The binder covers a surface of helices and loops on a putative phage-associated protein from Sphingomonadales. Its first helix lies along aromatic and polar side chains, its second rests against a neighbouring target loop, and its own connecting loop skirts the edge.

Target: MYDVRDIANFTLDFAEEYNLPLTNLALQKLLYFAHGWFYSLFDEPLIKNKFEAWQYGPVQRVIYNQFKICGNTPIRDIRATYIDPLSGEAVYKPPLISGDHKAVIREVLQKYARYTAGQLVEESHVEDGPWEYVWKQAEEVIYPGMKIPDALILDHFKRLNPIITQH

Starting binder: QLSLPEKYMIFQFAFIQQVNAIREANGYVVNEEDDDYDGEDPGGITRSDIRVMYKAQKAQFEAELQ

Co-folded model of the target and the binder:
Amino acid sequence: MYDVRDIANFTLDFAEEYNLPLTNLALQKLLYFAHGWFYSLFDEPLIKNKFEAWQYGPVQRVIYNQFKICGNTPIRDIRATYIDPLSGEAVYKPPLISGDHKAVIREVLQKYARYTAGQLVEESHVEDGPWEYVWKQAEEVIYPGMKIPDALILDHFKRLNPIITQH
Amino acid sequence: QLSLPEKYMIFQFAFIQQVNAIREANGYVVNEEDDDYDGEDPGGITRSDIRVMYKAQKAQFEAELQ
Repeated sequence: MYDVRDIANFTLDFAEEYNLPLTNLALQKLLYFAHGWFYSLFDEPLIKNKFEAWQYGPVQRVIYNQFKICGNTPIRDIRATYIDPLSGEAVYKPPLISGDHKAVIREVLQKYARYTAGQLVEESHVEDGPWEYVWKQAEEVIYPGMKIPDALILDHFKRLNPIITQH
Repeated sequence: QLSLPEKYMIFQFAFIQQVNAIREANGYVVNEEDDDYDGEDPGGITRSDIRVMYKAQKAQFEAELQ
């Protein structure tokens, strides 16, 4: 549905508005939960990019690469950028997200706003969840960057009790 | 100072980039959206090759965490 940079920048705008310092790790988890709950409500993916299974939960590689310069410190005053194909330069684009989609994403982010990064990782590692399924797949195929199928994410979040109001 | 999760993320990202650099050196055009599990051996690197590389590099990385 949307490029992950649009959703990440919207999430960082939300974090700034609520004075919620986000590390790269916390951002990755918030993207995953926004994607999963949105998917369960609209039956379509929020983020068009695939999540990958890494040691500490689901990751969007593009977003990790954009914010790795922050290390484990909160992301402040920077946003994800696009490469302009004509100039080759990095350019910022305001996130263009529909009003109805923004409302759902904000509701999910508010639910998780009080979680620590460790709690978010723990929730992403839940038994029989999408990350665990991929990470514990059959023998000797496990290494970082394996894709988490969106179907697993949808099925998982559809089974949970709703944490956000359906409209 | 970096936390343990951040040290793993740095290592794991570097490993992914290393595999892709080898693929490019072998003439494969890397698409960051590619899933290297789903097809032929892109850039002449098998899943078994990647697994062997990862196990060795992870062991070294974890030894250096001490």

All structures and binding changes here are a model's assessment of predicted interfaces, not measurements. Each mutant is built on the best design so far, called the reference.

## Mutant 1

D35Q + Y37V is predicted to bind about as well as the starting design, which remains the reference. In the binder's loop, Asp35 rests against target Lys147, whereas Gln only grazes it. Val37 gives up the tyrosine's contacts with target Tyr143 and Met146, so these seem dispensable.

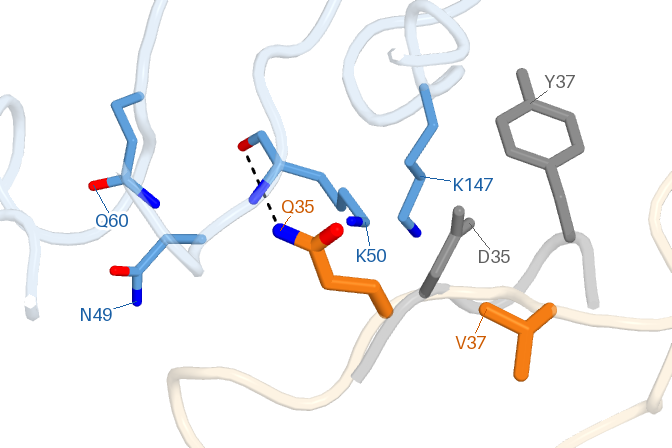
Y37V and D35Q near target Lys50 and Lys147, with the old binder overlaid on the new pose, old side chains gray, new ones orange and target residues blue. Throughout, dashed lines are the polar contacts of just the one model drawn; a bond that most other predictions lack is treated as absent in the text.

## Mutant 2

Q12E is predicted to bind better and becomes the reference. In the first helix, Glu12 keeps the glutamine's hydrogen bond to the target's Gln55 backbone and adds contacts with target Trp54 and Pro144. Binder Lys58 also gains a hydrogen bond to Gln55. With no salt bridge at Glu12, a closer fit is the likelier explanation.

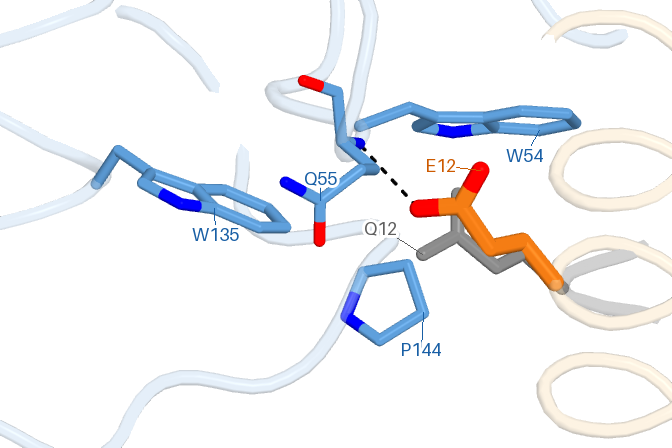
Q12E among target Trp54, Gln55, Trp135 and Pro144.

## Mutant 3

Predicted binding worsens with E12D + F13R. The shorter Asp12 keeps the backbone hydrogen bond but loses its packing against target Gln55. Next door, Arg13 hydrogen-bonds to target Asn65, but drops the phenylalanine's contact with target Arg61 and brings positive charge near target Lys68. Either mutation could be responsible.

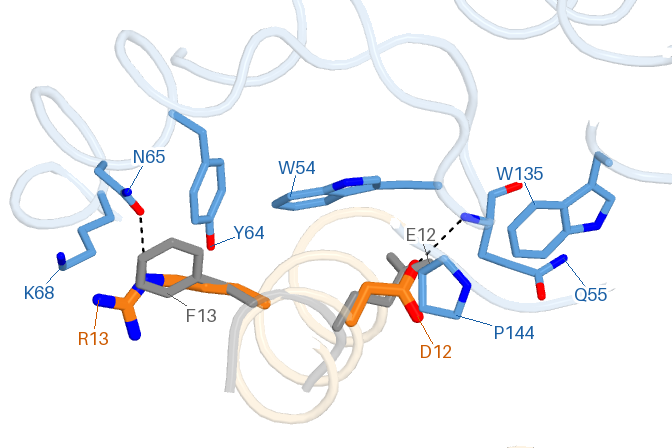
F13R and E12D beside target Trp54, Gln55, Tyr64, Asn65 and Lys68.

## Mutant 4

E33W + D36M is predicted to bind worse. Both loop positions are largely free in the reference. Trp33 now reaches target Asn49 and Val62, and Met36 brushes target Arg61 and Pro144. Meanwhile binder Ile16 and Arg51 each lose a contact, which may offset the additions.

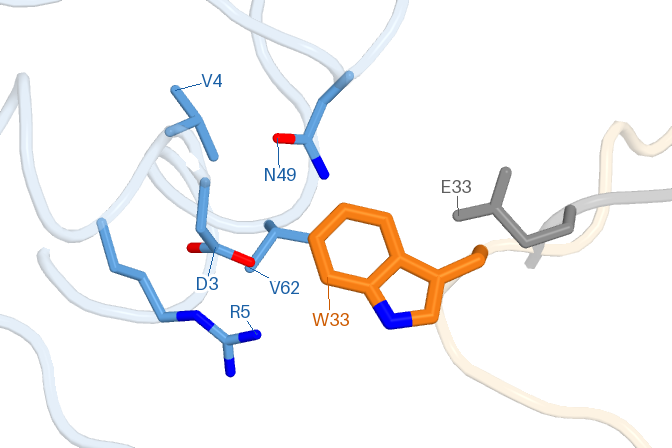
E33W near target Arg5, Asn49 and Val62, with the old binder overlaid on the new pose.

## Mutant 5

With F13W + R51Y, the binder is predicted to bind better, and both mutations carry forward. Like the phenylalanine, Trp13 meets target Trp54, Arg61, Tyr64, Asn65 and Lys68, and its larger ring may cover them more fully. In the second helix, Tyr51 trades the arginine's Tyr143 contact for packing along target Glu140, Val141 and Ile142. Its hydrogen bond goes to the target backbone at Glu139 instead of Val141. The two contributions cannot be separated.

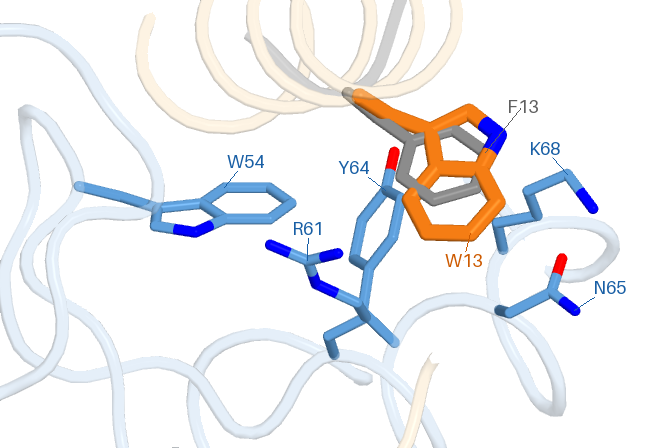
F13W amid target Trp54, Arg61, Tyr64, Asn65 and Lys68.

## Mutant 6

I10A + R47K improves predicted binding and gives the new reference. Ile10 only skims target Tyr64, while Ala10 hydrogen-bonds to it through the backbone, perhaps because a small side chain lets the first helix settle closer. In the second helix, Lys47 lies against target Tyr143 as the arginine does. Neither mutation is tested alone.

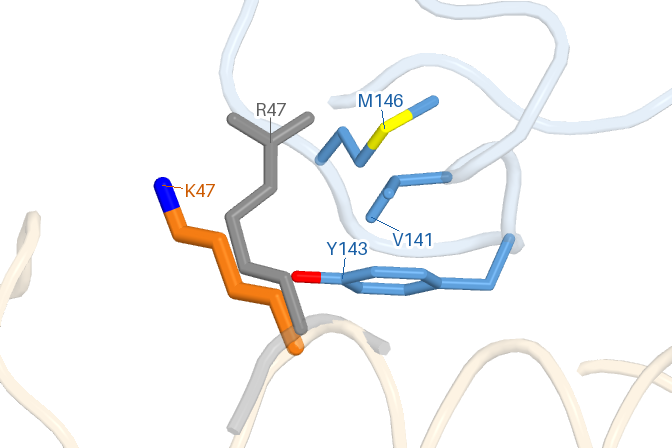
R47K beside target Val141, Tyr143 and Met146.

## Mutant 7

N31D + D34N leaves predicted binding about the same, so the reference stays. The pair moves a negative charge along the binder's loop, between positions with no steady target contact before or after.

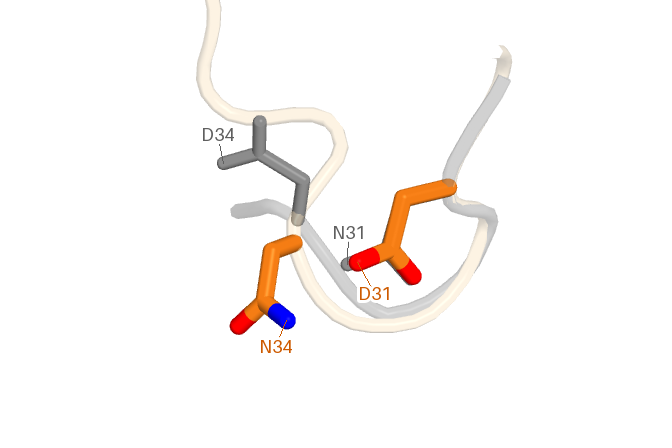
D34N and N31D, with no target residue close enough to draw.

## Mutant 8

E33V + P42V is predicted to bind worse. In this reference, loop residue Glu33 forms a salt bridge with target Arg5, which valine cannot replace. Binder Trp13 also loses target Arg61. Position 42 stays clear of the target, though replacing proline could alter the loop's shape.

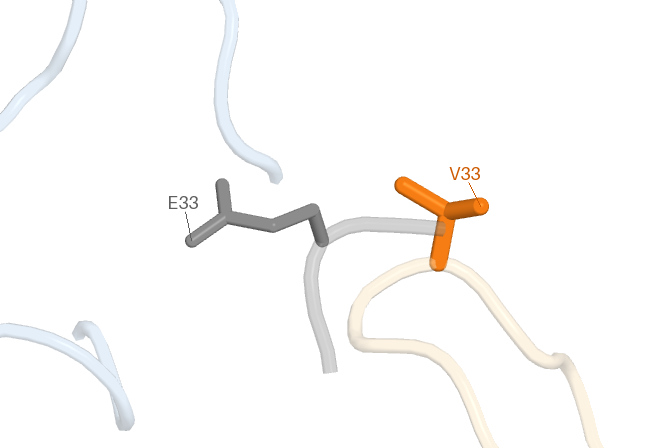
E33V, with the old binder overlaid on the new pose and no target residue close enough to draw.

## Mutant 9

F15V + Y54T is predicted to bind far worse. In the reference, Phe15 on the first helix touches target Pro144, and Tyr54 on the second covers target Ile142, Tyr143 and Pro144. Removing both rings plausibly strips this patch of its cover, but the mutant cannot be placed reliably, so its contacts are unknown.

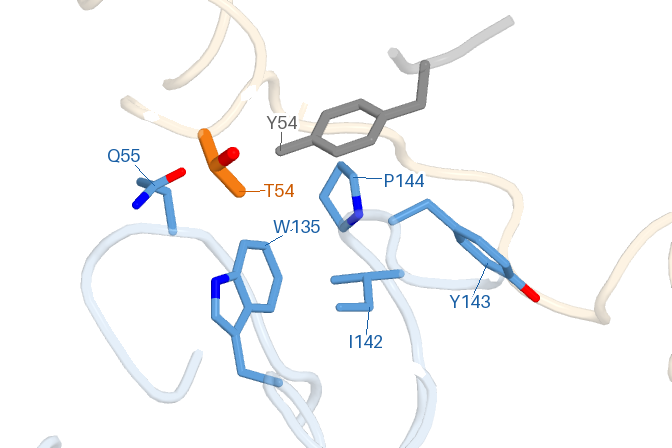
Y54T laid onto the earlier design's pose, near target Ile142, Tyr143 and Pro144.

## Mutant 10

N31D alone makes no real difference to predicted binding and is not kept. Neither Asn nor Asp at this loop position holds onto the target. Binder Asp35 gains a salt bridge with target Lys147, without evident benefit.

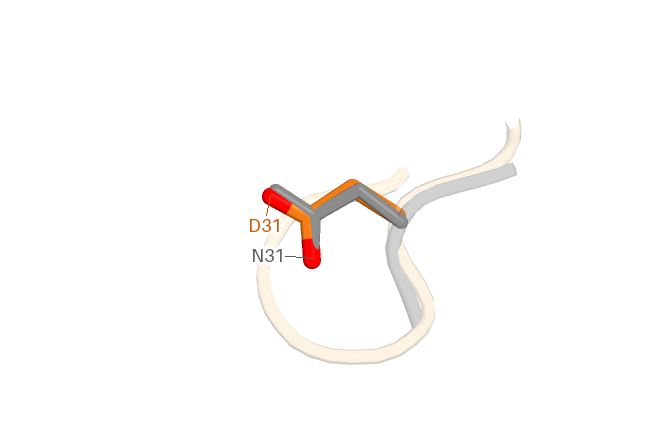
N31D, with no target residue close enough to draw.

## Mutant 11

For E6W + D36E, the prediction is worse binding. Early in the first helix, Trp6 keeps the glutamate's contact with target Asn72 and adds packing and a hydrogen bond at target Gly71. Loop residue 36 remains marginal. Binder Leu2 loses Gly71 and Trp13 loses Arg61, so the new ring may simply displace existing contacts.

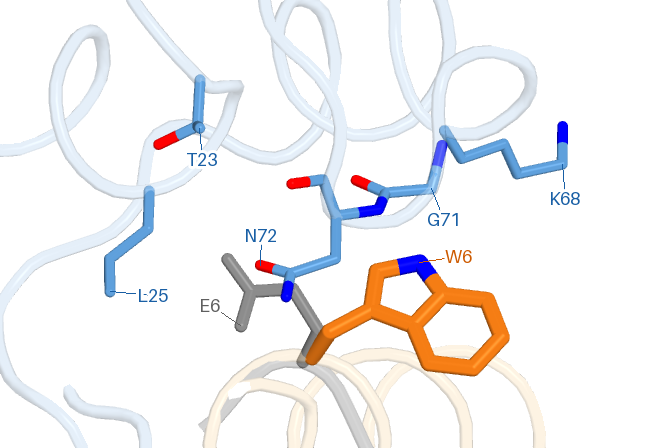
E6W near target Lys68, Gly71 and Asn72.

## Mutant 12

P5T + A10I is predicted to bind far worse. Thr5 touches target Leu25 and Tyr56 just as proline does, though it may change how the first helix begins. Ile10 loses the backbone hydrogen bond to target Tyr64, and binder Leu2 leaves target Gly71. This fits a preference for alanine at position 10, but hardly explains so large a drop.

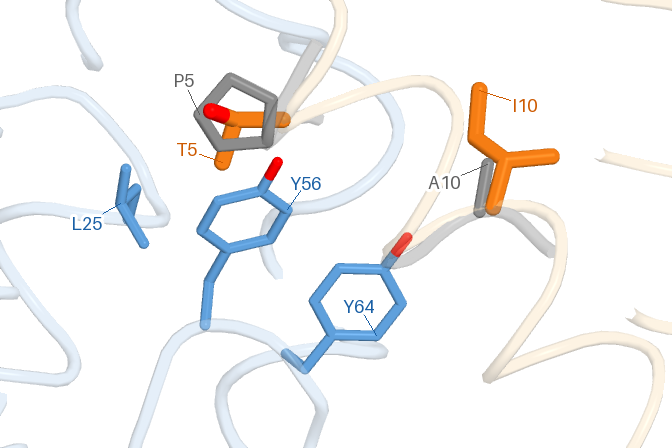
P5T and A10I with target Leu25, Tyr56 and Tyr64.

## Mutant 13

Predicted binding is far worse with Y37I + Y54T. Loop residue 37 is peripheral either way. Thr54 still reaches target Ile142 and Pro144 but misses Tyr143. Binder Ile16 also loses Pro144, and binder Glu32 its salt bridge to target Arg61. Both mutants containing Y54T fall sharply, which points to the tyrosine, although neither isolates it.

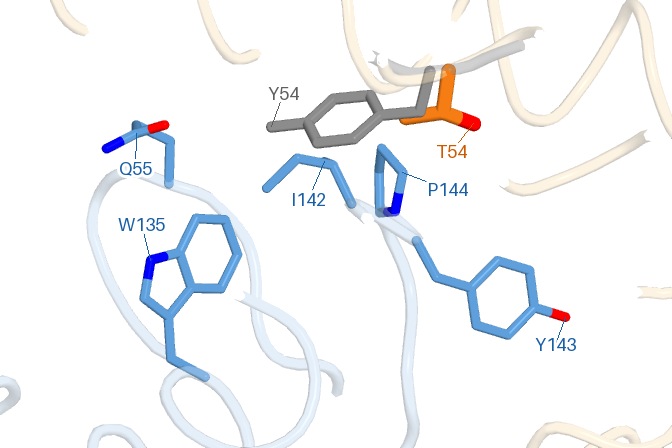
Y54T facing target Ile142, Tyr143 and Pro144.

## Mutant 14

Y8W + D34Y is predicted to bind worse. On the first helix, Trp8 meets target Gln55 and Tyr56, as the tyrosine does. Tyr34 reaches from a previously free loop position to target Asp3 and Lys48. Binder Lys58 loses its hydrogen bond to Gln55, possibly because the larger ring at position 8 disturbs that area.

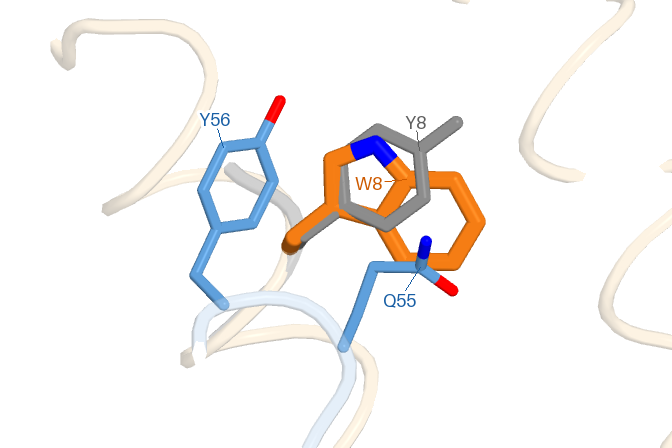
Y8W against target Gln55 and Tyr56.

## Mutant 15

Y37F + Y51K worsens predicted binding. Position 37 goes from a faint contact to no steady one. Lys51 keeps target Glu140 and Val141 and hydrogen-bonds to the Glu140 backbone, but loses target Ile142, while binder Lys47 loses target Tyr143. A ring seems to suit this stretch better than a flexible, positive side chain.

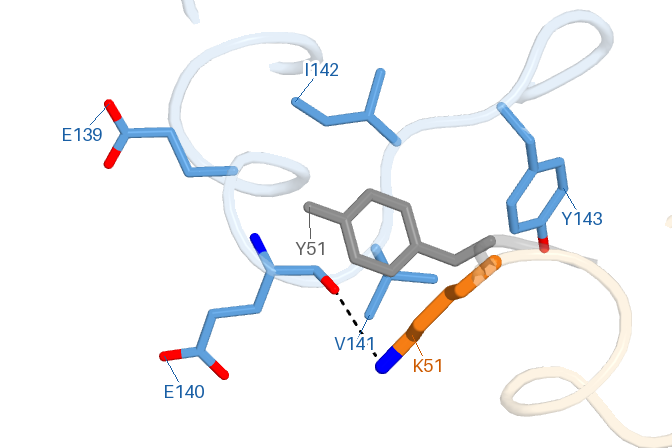
Y51K along target Glu139 to Tyr143.

## Mutant 16

W13S is predicted to bind worse. Ser13 still touches target Trp54 and Tyr64 and hydrogen-bonds to target Asn65, but no longer reaches Arg61 or Lys68. Binder Glu32 also loses its salt bridge to Arg61. As with Arg13, a hydrogen bond apparently cannot replace a broad aromatic face.

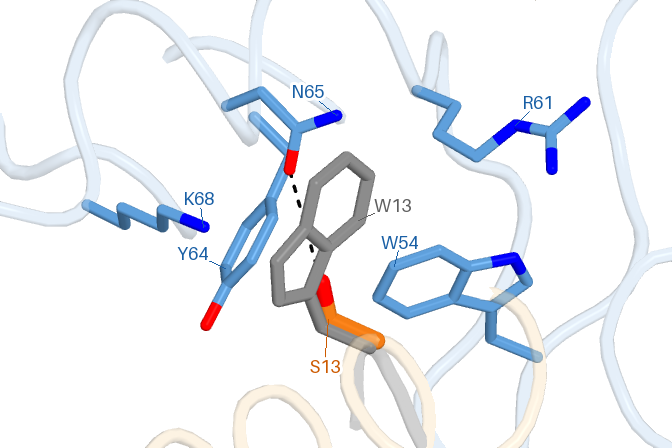
W13S amid target Trp54, Arg61, Tyr64, Asn65 and Lys68.

## Mutant 17

L4E + A10L is predicted to bind worse. In the first helix, Glu4 turns a glancing contact with target Tyr56 into a hydrogen bond, and Leu10 keeps the backbone hydrogen bond to target Tyr64. Binder Asp35 gains a salt bridge with target Arg61 but approaches the like-charged target Glu52. These contacts give no clear cause.

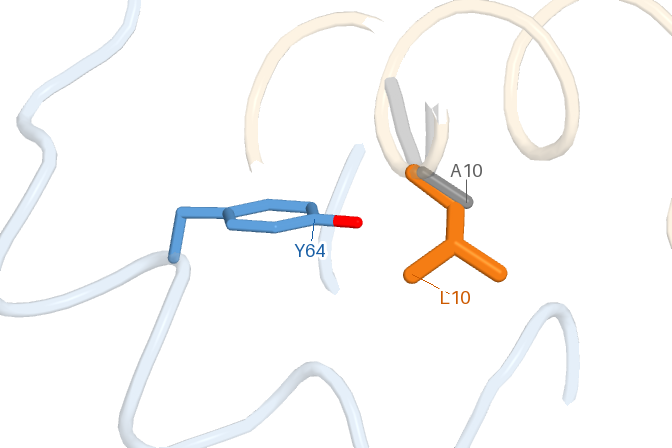
A10L beside target Tyr64.

## What this target wants

Mutant 6 is the best design overall. It carries I10A + Q12E + F13W + R47K + R51Y, has a confidently modelled interface, and is predicted to bind far better than the start.

Final binder: QLSLPEKYMAFEWAFIQQVNAIREANGYVVNEEDDDYDGEDPGGITKSDIYVMYKAQKAQFEAELQ

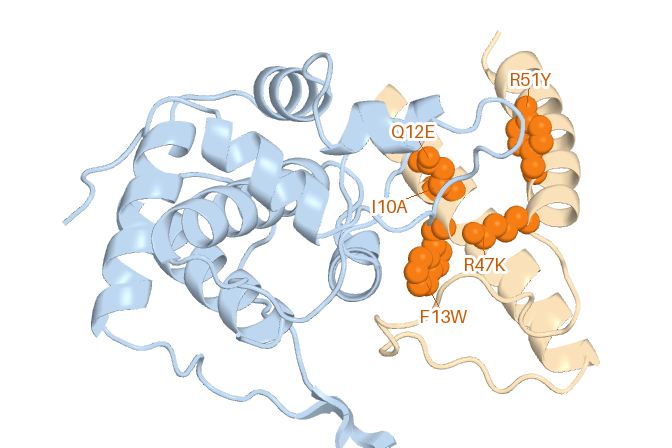
The final complex, with the target pale blue, the binder pale orange and side chains that differ from the start as orange spheres.

On the binder's first helix, the predictions favor a large aromatic at position 13, spanning target Trp54, Arg61, Tyr64, Asn65 and Lys68, and glutamate at 12, against target Trp54, Gln55 and Pro144. More tentatively, they favor alanine at 10, with Pro5 and Tyr8 retained beside target Tyr56.

On the second helix, they favor tyrosines at 51 and 54, covering target Glu140 to Pro144 with support from binder Phe15 and Lys47. The binder's loop tolerates some changes, but Glu32 and Glu33 look worth keeping for their salt bridges to target Arg61 and Arg5.

The predictions argue against serine or arginine at 13, threonine at 54, lysine at 51 and bulkier residues at 10, though most of that evidence comes from paired mutations. Extra rings at the margins, at positions 6, 33 and 34, add contacts, yet every mutant carrying one is predicted to bind worse.